The target is a nuclear transport factor 2 family protein, or possibly one domain of it, with this sequence: MKKQVKEQQININPENAMNTLTITKTAPPQWLLDFWKEIDDKTFGKGFDCFVEDATCRLGIAEWNGREQIRENLRAFIDTGFTAHHDVTEYWDSGPLKIFRGIVTMKPDDSTKPTVKPVMTHFFYMDEADPTKVRSWVGSVGPVQF

The starting design is a 70-residue minibinder: MTEEEKWQSQLDKAQSEDEEYDKEEAIEGIKKLIKFNEEKVKKVKKNSKEWIKRAMTIFFLEHALSELNQ

Modelled complex:
Amino acid sequence: MKKQVKEQQININPENAMNTLTITKTAPPQWLLDFWKEIDDKTFGKGFDCFVEDATCRLGIAEWNGREQIRENLRAFIDTGFTAHHDVTEYWDSGPLKIFRGIVTMKPDDSTKPTVKPVMTHFFYMDEADPTKVRSWVGSVGPVQF
Amino acid sequence: MTEEEKWQSQLDKAQSEDEEYDKEEAIEGIKKLIKFNEEKVKKVKKNSKEWIKRAMTIFFLEHALSELNQ
Repeated sequence: MKKQVKEQQININPENAMNTLTITKTAPPQWLLDFWKEIDDKTFGKGFDCFVEDATCRLGIAEWNGREQIRENLRAFIDTGFTAHHDVTEYWDSGPLKIFRGIVTMKPDDSTKPTVKPVMTHFFYMDEADPTKVRSWVGSVGPVQF
Repeated sequence: MTEEEKWQSQLDKAQSEDEEYDKEEAIEGIKKLIKFNEEKVKKVKKNSKEWIKRAMTIFFLEHALSELNQ
């Protein structure tokens, strides 16, 4: 029987039940898709403008500071010899926090190595001064529980 | 086939929705791959291309391990 991912709203402020902060599942916004397309197409261009200049990113032991370091280190990762495709299948928005899940198809340049499709979960914390921009990006390890 | 390649094959099967796999063998293989990459990352310059490759591999392996330990 195929496991079905259920849609739900998540209250991310448990300290104050009287607040109405909720997280709402929506279609992924175009700016998020544009960002991943920069990586998938290996263009690494203006789709990174979704980050503030001094944004941070954490992916396990990798801790990157600055939009340009994020761009260049992701380019270096892709340049190790594969092509990625990021398929954002779920997106949740609470305003200051955006959470998304999906599948990354990773196809090695070396045709003797298999394509793999790990699940991704990412947290984008938006900037207070410019809420249209990402301040902090955290990649989740393992299944995300809200 | 190296031990690394054998462990990687078990991980690939565990990440396939349609393939049978031995859960305990996959978990052990993932743990060994993590250790292997942690040793490699210690020997290379931080944020060099090789360092980034190994760091990102560890990130994906930790993710896979967490999924299997549910």

The binding site spans helix, strand and loop segments of the target. Its helical part includes Asn73, Phe77, Asp79 and Thr80, while strands supply Leu59, Trp64, Met106, Val119 and Ser140. Loops add Ile61, the stretch from Pro114 to Pro118, and Val141 to Pro143. The binder faces this surface mainly with its third helix.

Every structure and outcome described here is computed, and none is an experimental measurement. Each step mutates the incumbent, meaning the best design so far, and is judged against it.

Step 1. What does A55L do in the binder's third helix?

Prediction: The mutation is strongly disfavored by the calculation. Binder Ala55 rests against target Ile61, and with leucine in its place the complex cannot be modelled reliably. Both side chains are hydrophobic, so the likely difficulty is size: a methyl group fits where a longer, branched chain may not. The starting design remains the incumbent.

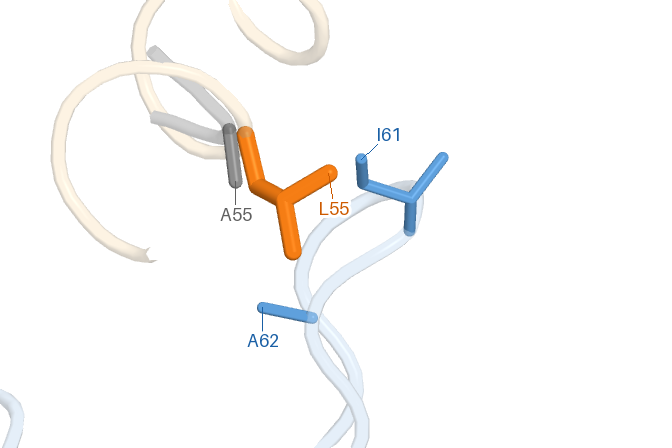
A55L is shown with target Ile61 and Ala62, with the old side chain in gray, the new one in orange and target residues in blue. Each close-up shows one of several predicted models, with close polar atoms joined by dashes; the text follows the consensus of the predictions, so the two can differ.

Step 2. How does H63Q/E67Q, toward the end of the same helix, fare?

Prediction: The pair is predicted to be beneficial, and both mutations are carried forward. Binder His63 forms a hydrogen bond to the backbone of target Val119, whereas Gln63 only grazes target Val119, Met120, Thr121 and Ser140. Binder residue 67 brushes target Val119 both before and after. These contacts do not explain the gain. A flexible amide at 63 or the loss of charge at 67 might suit this uncharged patch, but neither mutation is tested alone.

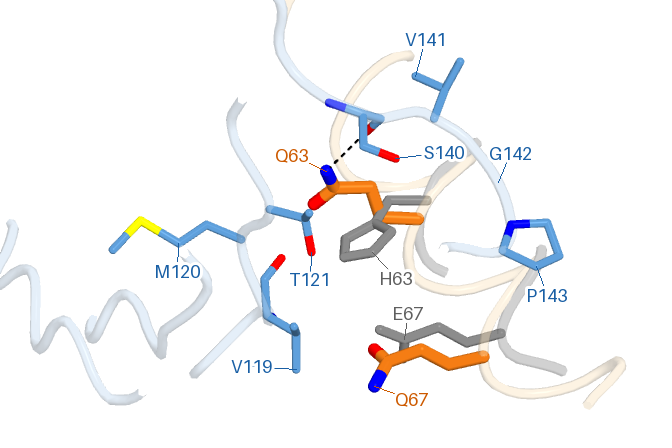
H63Q/E67Q is shown with target Val119 to Thr121 and Ser140 to Pro143.

Step 3. What follows from K49L, near the start of the third helix?

Prediction: The modelled interaction gets much weaker, and lysine stays. Binder Lys49 lies against target Asp79 and Thr80 and hydrogen-bonds to the Asp79 backbone. Leucine touches target Ala76 instead, and binder Ile52 loses its contact with target Trp64. A leucine side chain offers neither a hydrogen bond donor nor a positive charge, so it probably removes a polar anchor for this end of the helix.

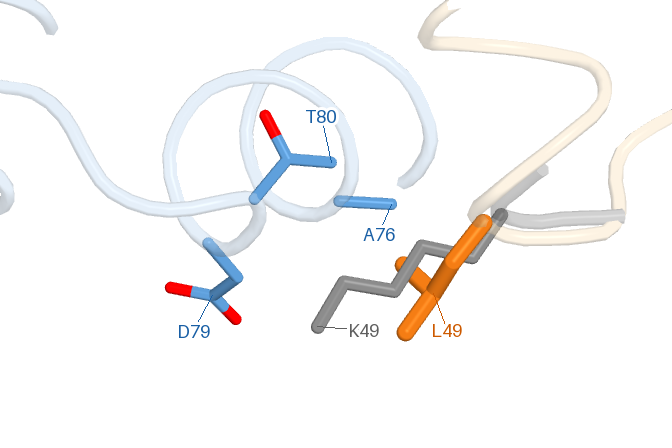
K49L appears beside target Ala76, Asp79 and Thr80.

Step 4. What happens when F59H exchanges one ring for another in the middle of that helix?

Prediction: The predicted effect is strongly negative, so the incumbent stands. Binder Phe59 nestles against target Leu59, Gly139 and Val141, while the histidine variant has no dependable placement. Its smaller, more polar ring is presumably a poor match for this nonpolar surface.

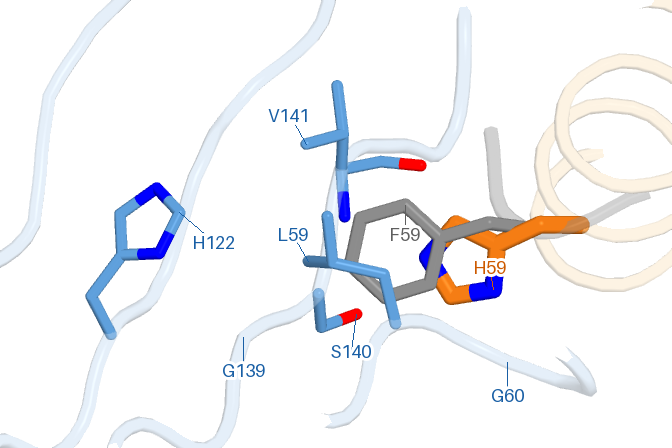
F59H is drawn with target Leu59, Gly60, His122 and Gly139 to Val141.

Step 5. How does the design respond to A55R?

Prediction: Arginine is predicted to be highly deleterious and is not kept. The model that has binder Ala55 against target Ile61 gives way to an uncertain one. Charge beside an isoleucine may be costly, but uncharged leucine also fares badly here, which points to bulk as the shared problem.

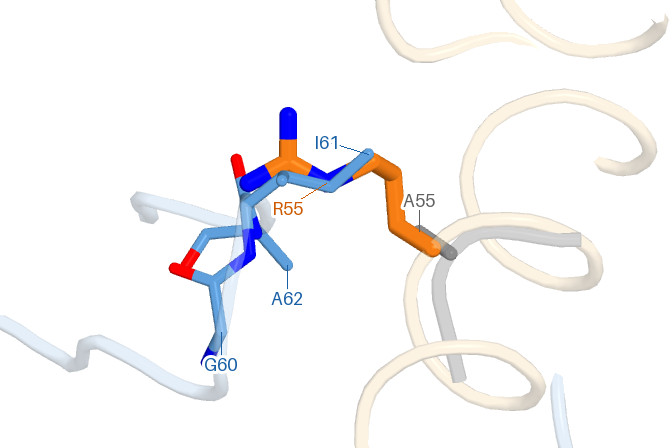
A55R is overlaid on the earlier complex, beside target Gly60, Ile61 and Ala62.

Step 6. What is the effect of Q15N in the binder's first helix?

Prediction: The mutation is predicted to be roughly neutral, and glutamine is retained. Binder Gln15 makes only glancing contact with target Val116, while the shorter asparagine settles against target Pro114 and Val116. The amide chemistry is preserved, and the added packing on this loop brings no clear computed advantage.

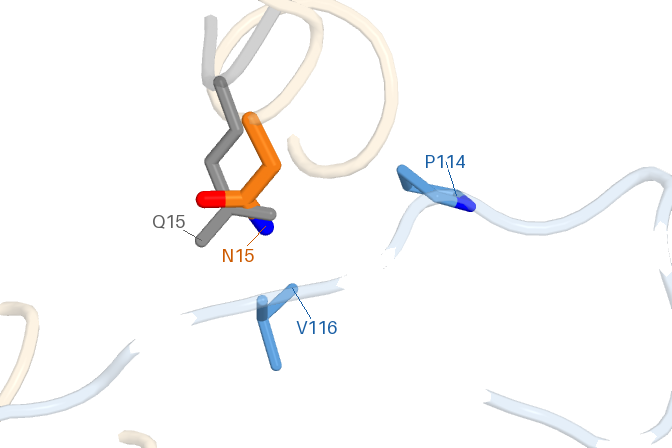
Q15N is shown with target Pro114 and Val116, with the old binder overlaid on the new pose.

Step 7. What does A55L do now that the incumbent carries H63Q/E67Q?

Prediction: The calculation again disfavors it heavily, and alanine remains. Replacing binder Ala55, which still meets target Ile61, leaves no trustworthy arrangement of the two chains. The glutamines farther along the helix apparently do nothing to make room for leucine.

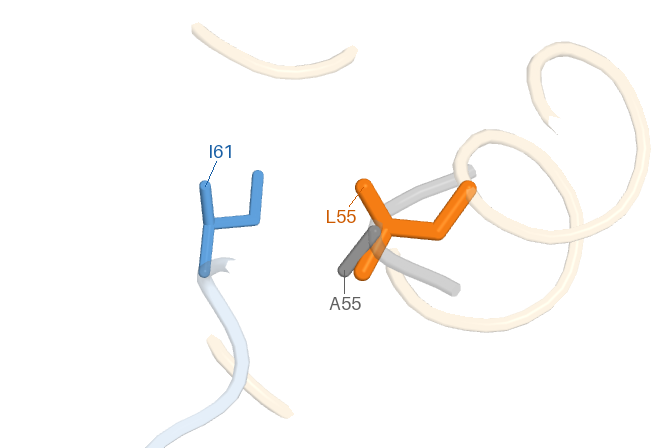
A55L appears next to target Ile61.

Step 8. How does K53Q, in the third helix, compare with the incumbent?

Prediction: The modelled interaction gets weaker, so the mutation is dropped. Binder residue 53 leans on target Thr80 as either lysine or glutamine, and binder Gln15 even gains packing against target Val116. The contacts therefore leave the loss unexplained. One possibility is that lysine's positive charge is useful near target Asp79.

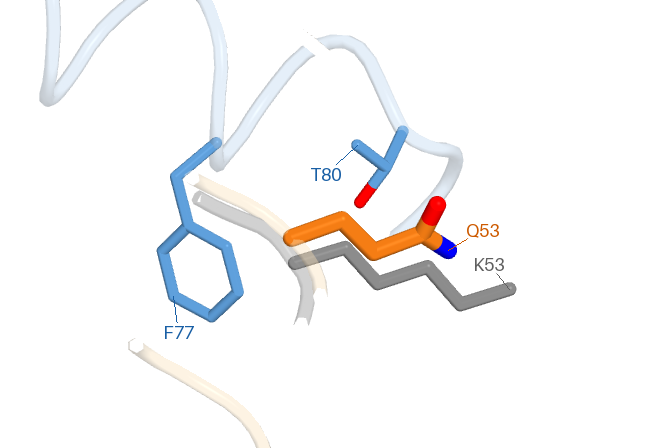
K53Q is drawn with target Phe77 and Thr80.

Step 9. What comes of placing adjacent tyrosines in the third helix with W51Y/I52Y?

Prediction: The pair has a large negative predicted effect and is discarded. Binder Trp51 covers target Ile61 and Ala62, and binder Ile52 fits among target Trp64, Asn73 and Phe77. The variant cannot be placed with confidence. Tyrosine shrinks the aromatic surface at 51 and adds bulk and a hydroxyl at 52, and either change could upset the packing.

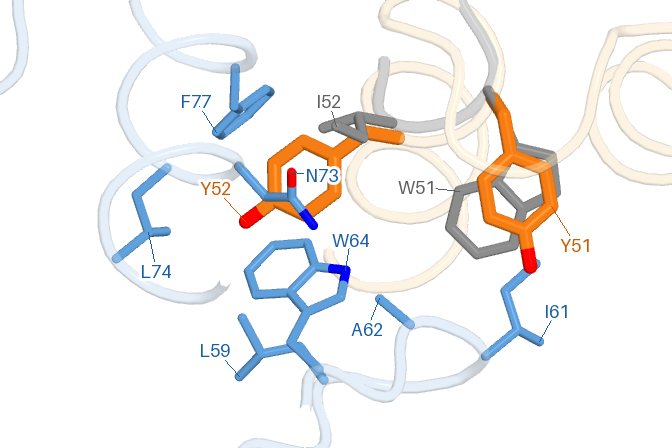
W51Y/I52Y is overlaid on the earlier complex, with target residues including Ile61, Ala62, Trp64, Asn73 and Phe77.

Step 10. What does D12Y/N47F do, changing the first helix and the loop before the third?

Prediction: It is predicted to be strongly deleterious, and neither mutation is kept. Binder Asp12 only skims target Pro114, but binder Asn47 hydrogen-bonds to target Trp64. No reliable complex emerges for the variant. A phenylalanine side chain cannot make that bond, which is a plausible cause, although the new tyrosine may contribute too.

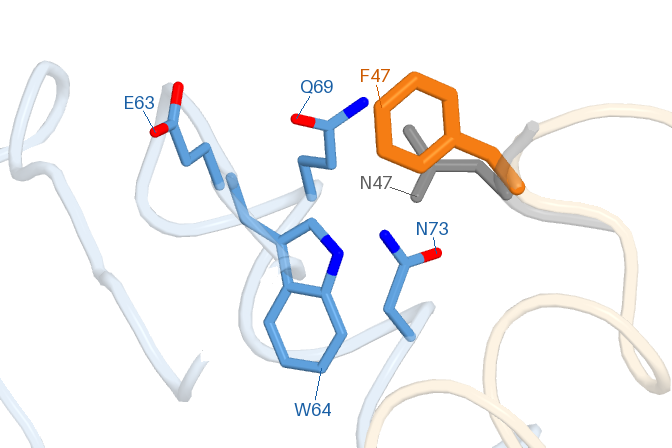
N47F is overlaid on the earlier complex, near target Glu63, Trp64, Gln69 and Asn73.

Step 11. How does N47L/S66H, in that loop and late in the third helix, turn out?

Prediction: This pair is disfavored by a wide margin, leaving the incumbent in place. Beforehand, binder Asn47 bonds to target Trp64 and binder Ser66 sits against target Gly142. Afterward, the binder's position is uncertain. Both variants with a nonpolar residue at 47 do poorly, suggesting that the hydrogen bond matters, but each carries a second mutation that clouds the inference.

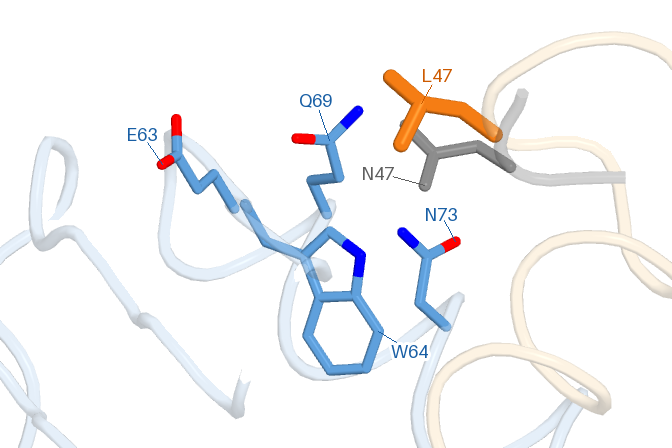
N47L is superimposed on the earlier complex, with target Glu63, Trp64, Gln69 and Asn73.

Step 12. What is the result of V41L/F59Y, in the second and third helices?

Prediction: The modelled interaction becomes far weaker, and the pair is set aside. Binder Val41 contacts target Ile61, and binder Phe59 contacts target Leu59, Gly139 and Val141. The variant yields no credible binding geometry. Although both mutations are conservative, leucine may crowd target Ile61, or tyrosine may bury a hydroxyl without a partner. This step cannot separate the two.

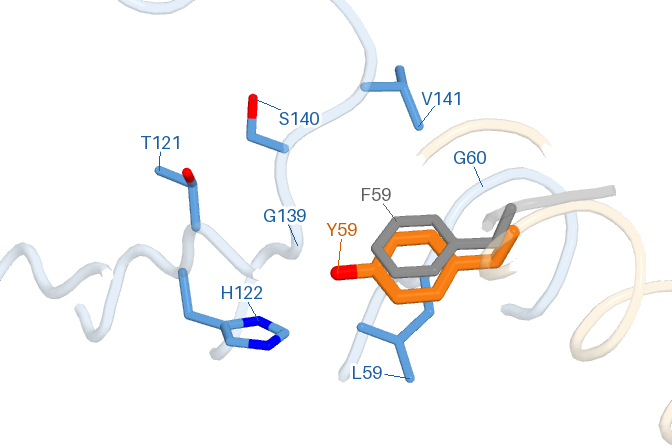
F59Y is overlaid on the earlier complex, with target residues including Leu59, His122, Gly139 and Val141.

Step 13. What happens with F60M/S66Y, both in the third helix?

Prediction: The predicted effect is about neutral, so the incumbent is unchanged. Binder Phe60 reaches target Phe77, Met106 and Pro118, of which methionine keeps only Met106. Binder Tyr66 retains serine's contact with target Gly142 and adds Pro143. Elsewhere, binder Phe59 picks up target Gly60, and binder Gln63 hydrogen-bonds to the backbone of target Gly142. Gains may offset losses, or both mutations may matter little.

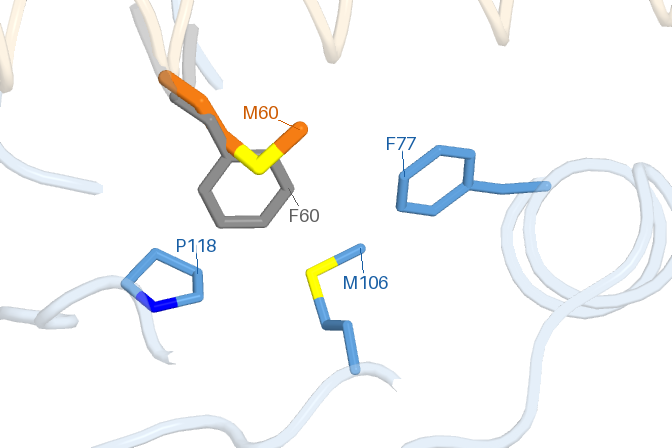
F60M is shown among target Phe77, Met106 and Pro118.

Step 14. How does the third helix respond to an aromatic ring from M56F?

Prediction: The mutation is predicted to be severely deleterious, and methionine stays. Binder Met56 tucks against target Leu59 and Phe77, whereas the phenylalanine variant finds no convincing fit. The patch is hydrophobic, but it probably needs a slender, flexible side chain that can bend where a rigid ring cannot.

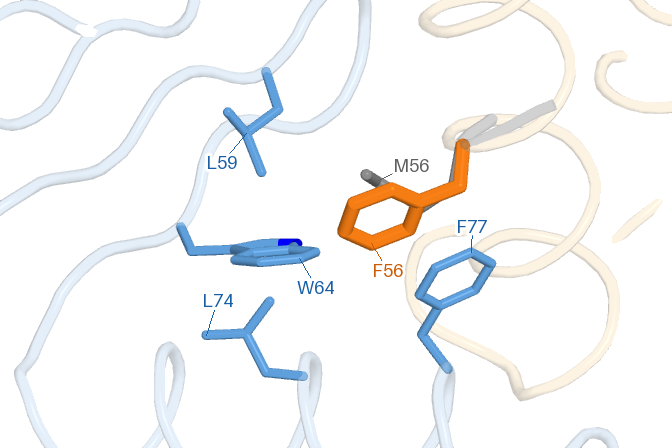
M56F appears with target Leu59, Trp64, Leu74 and Phe77.

Step 15. What does removing a side chain from the third helix with L61G do?

Prediction: The modelled interaction gets much stronger, and L61G joins H63Q/E67Q in the incumbent. Binder residue 61 has no consistent contact with the target as either leucine or glycine. The new contacts arise in the first helix, where binder Asp12 and Gln15 now press against target Val116, and the Gln15 backbone hydrogen-bonds to the backbone of target Lys117. Glycine usually destabilizes a helix, but losing the leucine may let the binder's helices settle differently and bring the first closer to this target loop.

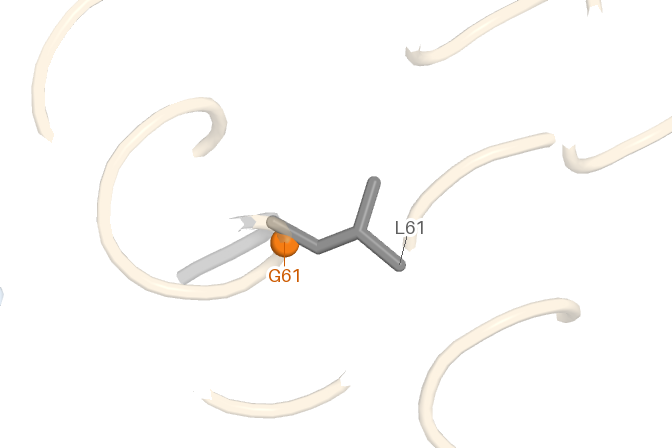
L61G is shown with no target residue near enough to be drawn.

Step 16. How does E17D/F59K fare, changing the loop after the first helix and the middle of the third?

Prediction: The calculation strongly disfavors the pair, which is not adopted. Binder Glu17 lies against target Lys117 and forms a salt bridge with it, while binder Phe59 covers target Leu59, Gly139, Ser140 and Val141. The variant's placement is too uncertain to assign contacts. The shorter aspartate might strain the salt bridge, and lysine would bring charge onto a largely nonpolar patch. The latter fits the other replacements of Phe59, though it is not isolated here.

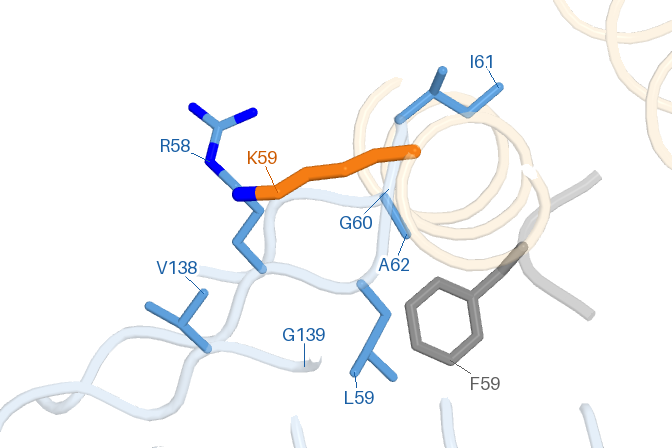
F59K is overlaid on the earlier complex, with target Arg58 to Ala62, Val138 and Gly139.

Step 17. What is the effect of Q63V in the third helix?

Prediction: The modelled interaction is essentially unchanged, and glutamine is kept. In this incumbent, binder Gln63 hydrogen-bonds to the backbone of target Ser140 and rests on target Val141. Valine gives up the bond and lies against target Val119 and Val141. Hydrophobic packing seems able to stand in for the polar contact here.

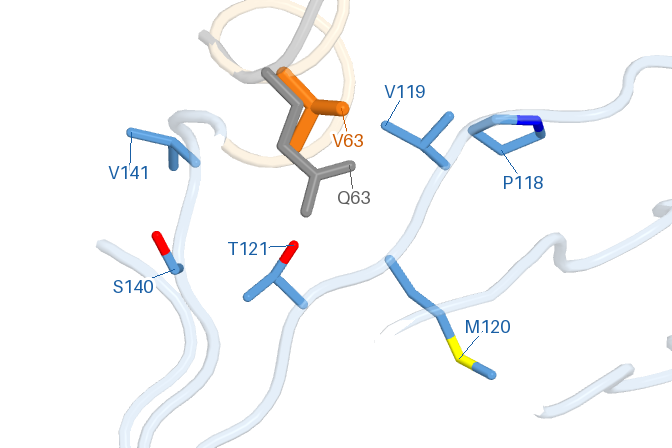
Q63V is drawn with target Pro118 to Thr121, Ser140 and Val141.

The best design overall carries L61G/H63Q/E67Q. The calculation favors it greatly over the start and models its interface with confidence.

Its sequence is: MTEEEKWQSQLDKAQSEDEEYDKEEAIEGIKKLIKFNEEKVKKVKKNSKEWIKRAMTIFFGEQALSQLNQ

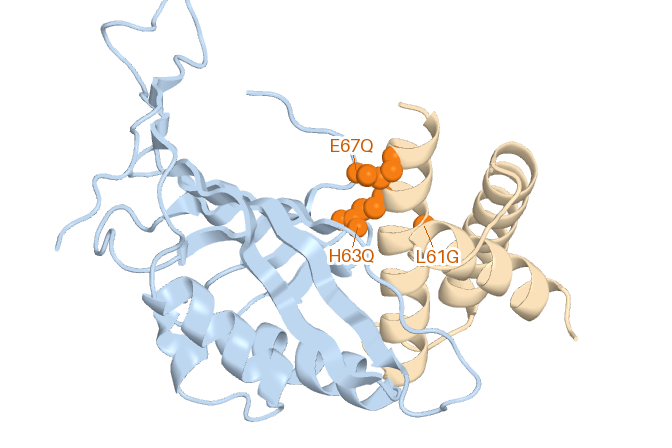
The whole final complex is shown with the target in pale blue, the binder in pale orange and side chains that differ from the start as orange spheres.

Against this target, the predictions favor a helix with a closely fitted hydrophobic face. On the binder, that means a small alanine at 55 against target Ile61, a flexible methionine at 56 against target Leu59, Trp64 and Phe77, and phenylalanine at 59 over target Leu59 and Gly139 to Val141. Binder Val41, Trp51, Ile52 and Phe60 complete this face, although they are tested only in paired mutations.

Around that core, the predictions favor keeping binder Lys49 and Lys53 near target Asp79 and Thr80 and, less certainly, binder Asn47 at target Trp64 and binder Glu17 at target Lys117. They also favor glutamines at binder positions 63 and 67, taken together, and glycine at 61, which appears to help the first helix reach target Val116 and Lys117. There is some latitude, since the binder tolerates valine at 63, or methionine at 60 together with tyrosine at 66.

The changes that the predictions most clearly advise against in the binder are extra bulk at 55, a rigid ring at 56, polarity or charge at 59, and loss of the lysine at 49 or, to a lesser degree, at 53.